The target is a phycobilisome protein from Cyanobacteriota: MTEPIPPITLPPSENPQLEGQWLQQRLLRWLDTEFIPEAVNQMIAQRAAQIFMRQRMEGENDLGSLVIAIVTEMQSFDFSKSFYGEFAIANAVSDLLLESLGIDRCCGQ

The starting antibody Fv, with each chain numbered sequentially: VH: QVQLQQSGPRLVRPSQTLSLTCAISGDSITNGLILWSWIRQSPSRGLEWLGRTIYLGKWLNDYAVSVKSRITVNPDTSRNQFTLQLNSVTPEDTALYYCARDVLLGPAFDIWGQGTLVTVSS VL: QSALTQPASVSGSPGQSITISCTGTSSLVRRLRDLSWYQQHPDKAPKVLLYEVSKRPSGVSSRFSGSKSGNTASLTISGLQAEDQADYHCSSYAGKNHWVFGGGTKLTVL

This is the structural model for those sequences.
Amino acid sequence: MTEPIPPITLPPSENPQLEGQWLQQRLLRWLDTEFIPEAVNQMIAQRAAQIFMRQRMEGENDLGSLVIAIVTEMQSFDFSKSFYGEFAIANAVSDLLLESLGIDRCCGQ
Amino acid sequence: QVQLQQSGPRLVRPSQTLSLTCAISGDSITNGLILWSWIRQSPSRGLEWLGRTIYLGKWLNDYAVSVKSRITVNPDTSRNQFTLQLNSVTPEDTALYYCARDVLLGPAFDIWGQGTLVTVSS
Amino acid sequence: QSALTQPASVSGSPGQSITISCTGTSSLVRRLRDLSWYQQHPDKAPKVLLYEVSKRPSGVSSRFSGSKSGNTASLTISGLQAEDQADYHCSSYAGKNHWVFGGGTKLTVL
């Protein structure tokens, strides 16, 4: 067990705007159910989805790069009223994407 | 194959600075998917996360509230290693110290250093 | 002190199945987010067994399985072997980019 998760390339997005809207709704649902509803959850989901959508529109399909973009740009987001932080949000986005595309992240289960 | 090799003194006097080094082989300290972390273990407190660093175009640090005023984690890109500095130590800082790899998009703390038992005593 | 409560010890005989619990005791761990399990033999560093509640890293035996219900997660070890005698720790995300660990459980194989 000596290597990170292998690089994962997502299929190109046929409609990044629709994909971004889907992610915003799914991430908001995840935020509200994995802990508790917090007023800031809507802005977190909106910001993460906007970053993701822009990256996909620019042709970025590497999952690691998409996650890094979310973490990097959300460094400026005010998480003071949130249970979460930017790394937890990026991981949640990754999990939602892999689940929706049927991509298994690693061997094992 | 990724390995973490620790080094540093095992005895530190109260009020001095504890300093430990974790050398990385088989991976890069600038890998943007890895948070390079320090964890300690004592009989009274168990495992205790201390802090971490990550390179995302610049170095970003995050520290546990309990040690935030005294801790620094310093990367050294040229030697592919990172250090823990804990200032103003007391005997309550006596513990077995580990460095560990926390993989973004993967298992948390999936690779650990061998551990360094540090005793803080006069 | 620990926001995660584990039994101090459990025991079992070779071939049996045993379960170790990990329960969140504060609002910060109400749903046990990003829960992981670590095995630690004496004088050795912890080794990750499970992450995200039930995912096994490559090389971890399928005898180790995990589940979660509410604020309690469970590690189940089936077909217990002498080598399974160790300390077991759970961990969970505790908000604000921080992690907490349970107090640990000593498993004795009789």

All structures and outcomes here are computed predictions, and none has been tested at the bench.

## Round 1: light R31Y

The first swap is light R31Y, in CDR-L1, and the predicted outcome for binding is an improvement. The arginine hydrogen-bonds to the backbone of target T33 and rests against E34. Tyrosine gives up that bond but adds target W30, F83 and Y84, so its ring probably suits this aromatic patch. This variant becomes the parent, the design that further swaps build on.

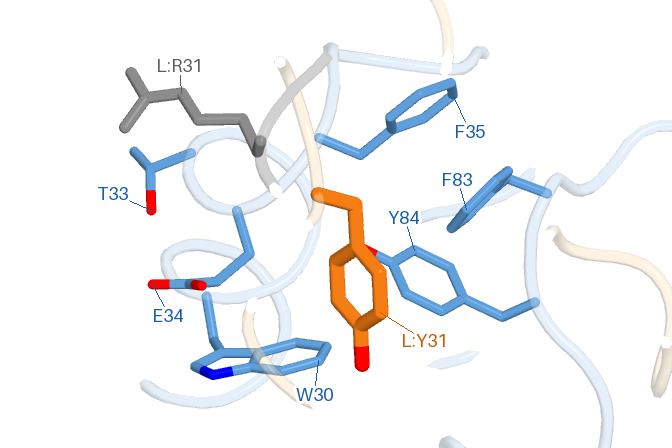
Light R31Y near target W30, E34, F83 and Y84, with the old side chain gray, the new one orange and target residues blue. These views use one predicted model apiece and draw its polar contacts as dashes; only those that persist from model to model count as bonds in the text.

## Round 2: heavy L35Y, light R33K

Predicted binding with heavy L35Y and light R33K worsens sharply. In the parent, the leucine touches target F87, while the arginine meets target W30 and forms a salt bridge with D95. The variant cannot be placed reliably, so either the added bulk or lysine's shorter reach could be responsible.

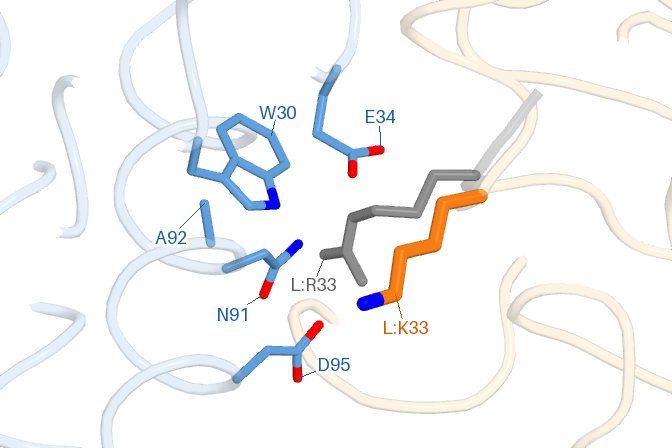
Light R33K, overlaid on the parent's pose, near target W30 and D95.

## Round 3: light R30S, light A94L

The variant with light R30S and A94L is predicted to engage the target far less strongly than the parent. Before the swaps, the arginine lies against target F35 and the alanine grazes target F83. No dependable pose emerges afterward, leaving the cause open.

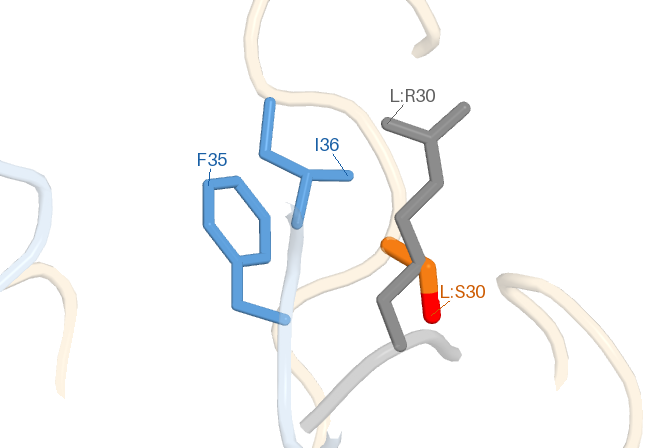
Light R30S beside target F35 and I36.

## Round 4: heavy L33V

Heavy L33V shortens a CDR-H1 side chain, and the computed result is a steep decline in binding. Leucine covers target G64 and I68, whereas valine only brushes I68. This helix surface seems to require reach as well as hydrophobicity.

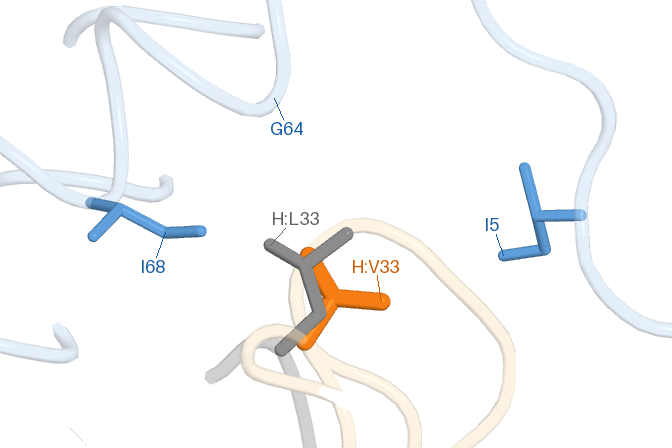
Heavy L33V beside target G64 and I68.

## Round 5: light Y93F

Modelled binding with light Y93F, in CDR-L3, holds. Removing the hydroxyl costs hydrogen bonds to the backbone of target F83 and G85, but the ring sits against F83, Y84 and A88. Ring packing appears to matter more than those bonds. The parent keeps its tyrosine.

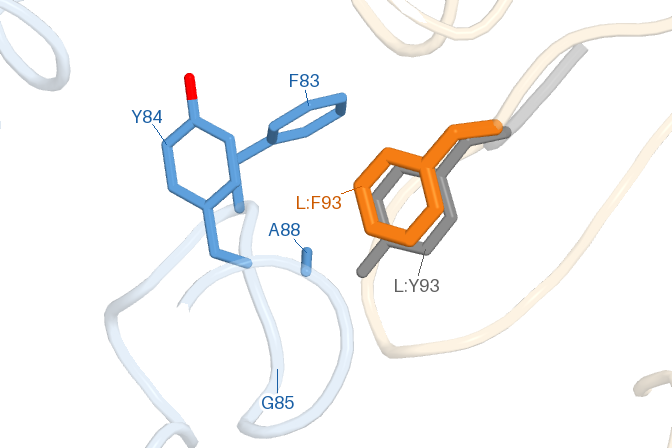
Light Y93F among target F83, Y84, G85 and A88.

## Round 6: light Y31G, light N97P

The variant with light Y31G and N97P is expected to bind about as strongly as the parent. Glycine loses the aromatic contacts, and proline loses asparagine's contact with target F87. A new salt bridge between light K55 and target D95 may compensate, though the contacts do not fully explain the tie. Neither swap is kept.

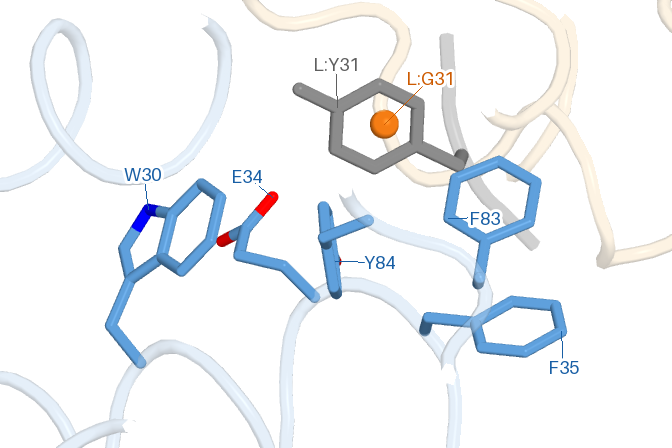
Light Y31G near target W30, E34, F83 and Y84.

## Round 7: heavy L56R, light Y31F

Heavy L56R comes with light Y31F, and the prediction is a large drop in binding. The parent's CDR-H2 leucine lies on target V71 and F87, and its tyrosine on the aromatic patch. Putting a charge on a nonpolar surface is a plausible cause, but the variant's pose is uncertain and neither swap is tested alone.

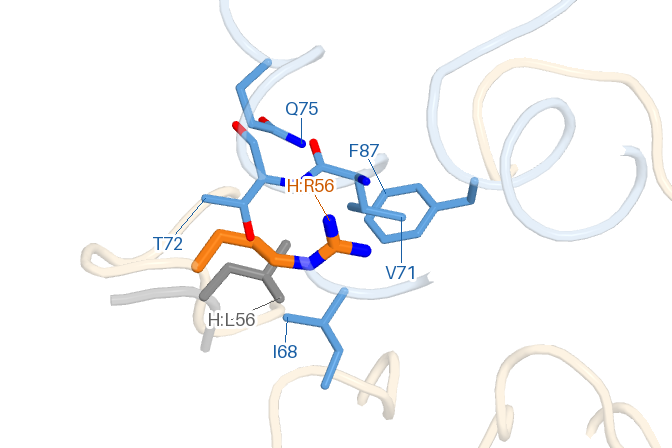
Heavy L56R, overlaid on the parent's pose, near target V71 and F87.

## Round 8: heavy L33K

Computed binding with heavy L33K worsens greatly. Like valine, lysine loses target G64 and only skims I68. Length alone is apparently insufficient, which suggests that leucine's branched, nonpolar tip is what fits.

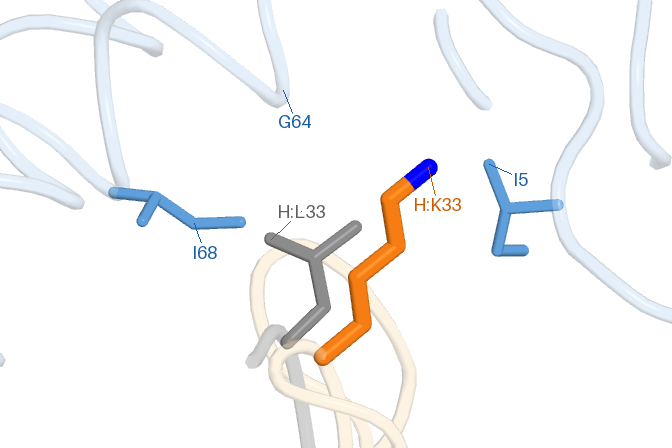
Heavy L33K beside target G64 and I68.

## Round 9: heavy L35M, heavy R101H

The variant with heavy L35M and R101H is predicted to bind less strongly than the parent. Methionine preserves leucine's contact with target F87, while histidine loses arginine's faint touch on target T2 and E3. Light Y93 also drops its bond to the backbone of target F83. These small changes single out neither swap.

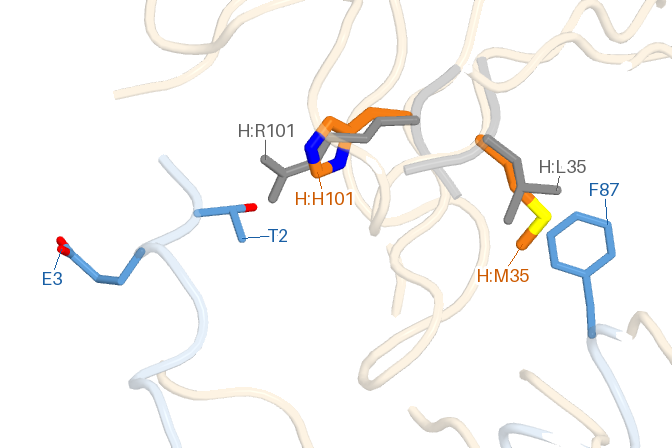
Heavy L35M and R101H with target T2, E3 and F87.

## Round 10: heavy L104Y

Heavy L104Y enlarges a CDR-H3 residue, and the modelled outcome for binding is a decline. Tyrosine retains target V67 and F87, adds V71, and bonds to the backbone of F87 and N91. However, heavy L33 loses target G64 and I68, and heavy L105 loses target L63. The ring seems to gain its contacts by displacing its neighbors.

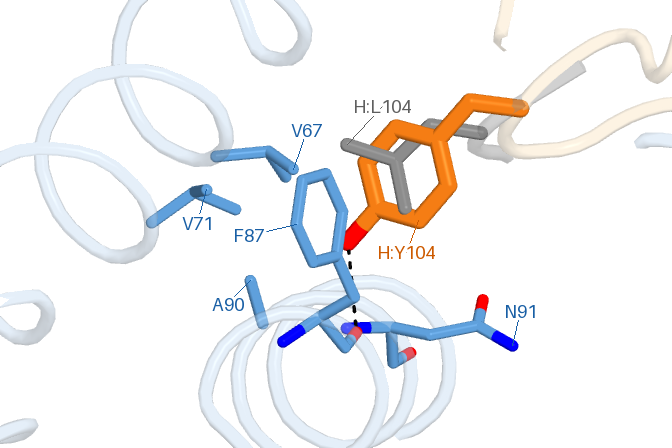
Heavy L104Y among target V67, V71, F87 and N91.

## Round 11: heavy L104V, heavy L105T

Predicted binding with heavy L104V and L105T improves. Valine keeps target F87 but releases V67. Threonine trades target L63 for S94, retaining V67 and a backbone hydrogen bond to target R105. Heavy L33 now reaches target V67 too, so smaller CDR-H3 side chains may let the surfaces settle together. The swaps share the credit, and both enter the parent.

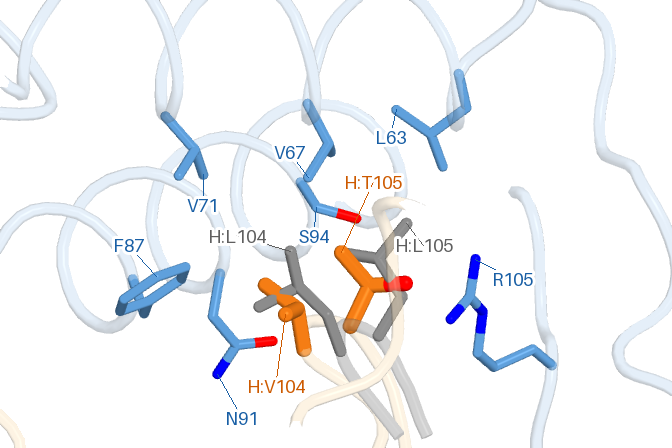
Heavy L104V and L105T near target V67, F87, S94 and R105.

## Round 12: heavy G32P

The heavy G32P variant is computed to bind far less strongly than the parent. Glycine scarcely meets target I68, while proline covers G64 and I68. Despite new contacts with target P4 and I5, heavy L33 loses target V67 and I68, and heavy T105 loses target V67. The rigid proline probably reshapes CDR-H1 at the expense of better packing.

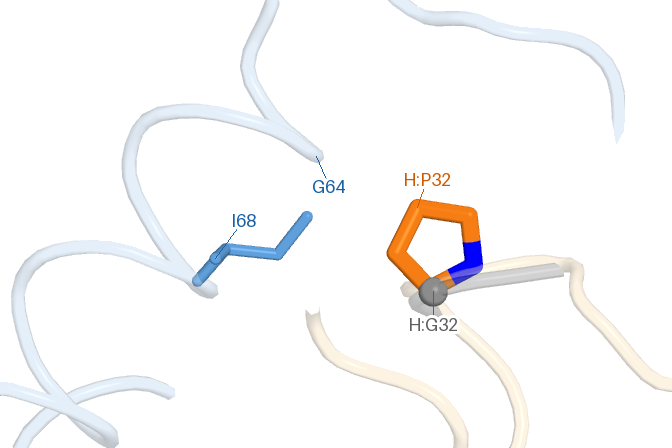
Heavy G32P near target G64 and I68, with the parent overlaid on the new pose.

## Round 13: heavy T105Y, light Y93L

Heavy T105Y is paired with light Y93L, and the expected result is weaker binding. The new tyrosine keeps threonine's contacts and adds packing against target L63, G64 and R105. The leucine, however, loses the old ring's hold on target F83, Y84, G85 and A88. That loss fits the lesson of round 5, although crowding in CDR-H3 may contribute.

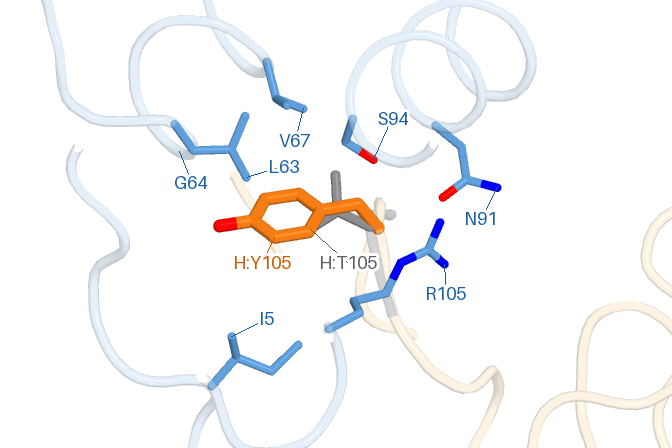
Heavy T105Y among target L63, G64, V67, S94 and R105.

## Round 14: light R33Y

Modelled binding with light R33Y worsens severely. In this parent, the arginine touches target E34 and pairs with D95. Tyrosine offers these acidic residues no positive charge, a possible explanation that cannot be checked without a reliable pose.

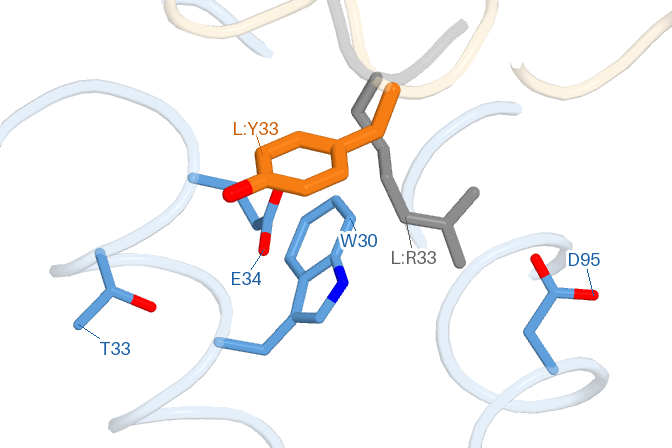
Light R33Y, overlaid on the parent's pose, near target E34 and D95.

## Round 15: light L28I

The light L28I variant is predicted to engage the target much more weakly than the parent. Leucine makes only glancing contact with target F83, and the variant has no trustworthy placement. The contacts do not explain so large a loss; branching nearer the backbone may disturb CDR-L1.

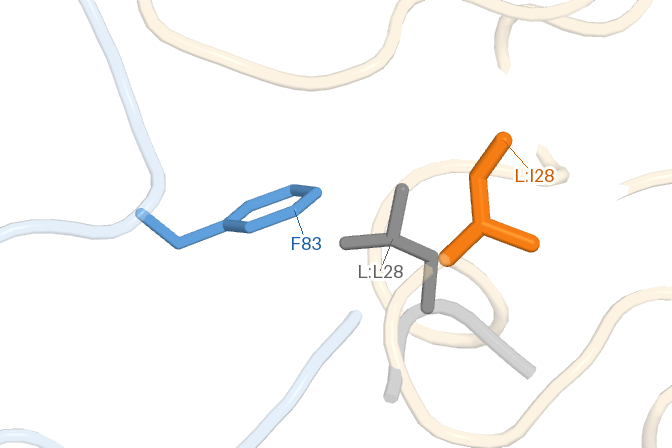
Light L28I, overlaid on the parent's pose, beside target F83.

## Round 16: light N97D

Light N97D puts a negative charge in CDR-L3, and the predicted outcome is stronger binding. Both residues lie against target G85 and F87, but asparagine hydrogen-bonds to E86, whereas aspartate bonds to the backbone of E86, F87 and A88. Exposed amides at the start of a helix suit a carboxylate, which probably outweighs repulsion from target E86. The swap joins the parent.

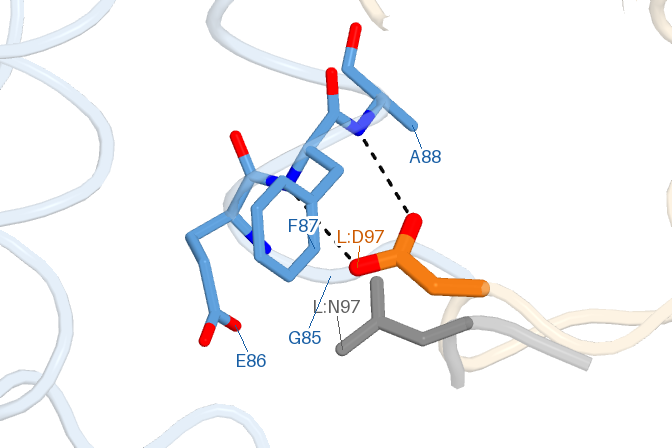
Light N97D beside target G85, E86, F87 and A88.

## Round 17: light R33N

Computed binding with light R33N falls steeply. The parent's arginine now rests on target F83, and the shorter, neutral asparagine yields no clear pose. Since the salt bridge to target D95 is absent in this parent, arginine's value may lie in its length and shape as well as its charge.

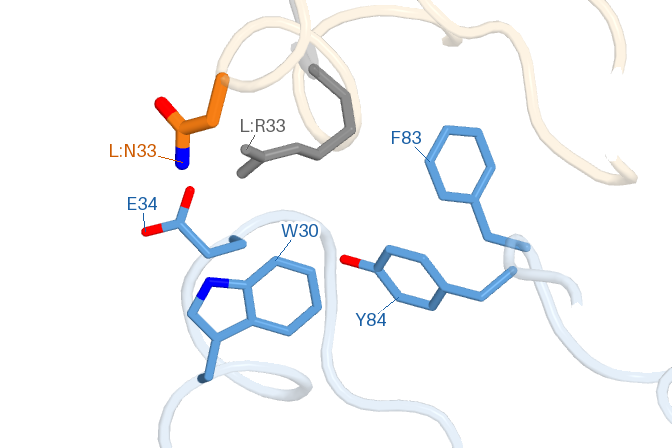
Light R33N, overlaid on the parent's pose, near target W30, E34, F83 and Y84.

## What this target wants

The best design carries heavy L104V and L105T with light R31Y and N97D, and is predicted to bind far better than the start: VH: QVQLQQSGPRLVRPSQTLSLTCAISGDSITNGLILWSWIRQSPSRGLEWLGRTIYLGKWLNDYAVSVKSRITVNPDTSRNQFTLQLNSVTPEDTALYYCARDVVTGPAFDIWGQGTLVTVSS VL: QSALTQPASVSGSPGQSITISCTGTSSLVRYLRDLSWYQQHPDKAPKVLLYEVSKRPSGVSSRFSGSKSGNTASLTISGLQAEDQADYHCSSYAGKDHWVFGGGTKLTVL

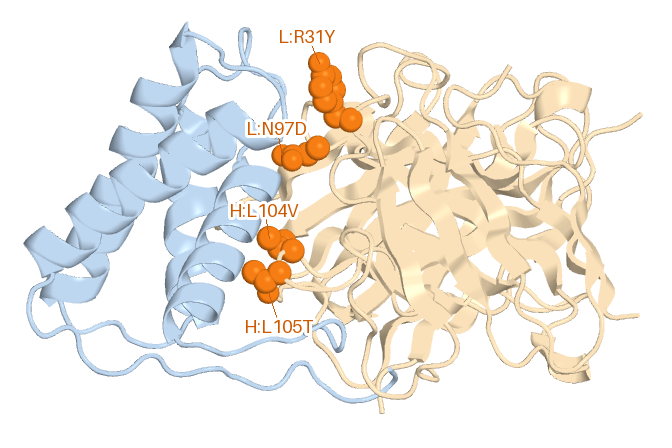
The final complex, with the target pale blue, the binder pale orange and side chains that differ from the start as orange spheres.

On the heavy chain, the predictions favor aliphatic side chains against the target's helices: heavy L33 on target G64, V67 and I68, and heavy L35 and L56 around target F87. In CDR-H3 they favor the compact pair of heavy V104 and T105.

On the light chain, they favor an aromatic ring at 93 against target F83, Y84 and A88, aspartate at 97 facing the backbone of target E86 to A88, arginine at 33 and leucine at 28. Tyrosine is preferred to arginine at light 31, though glycine is tolerated alongside light N97P.

They argue against shortening or charging heavy L33, and against swaps such as heavy G32P or L104Y, which add contacts of their own while heavy L33 loses its grip.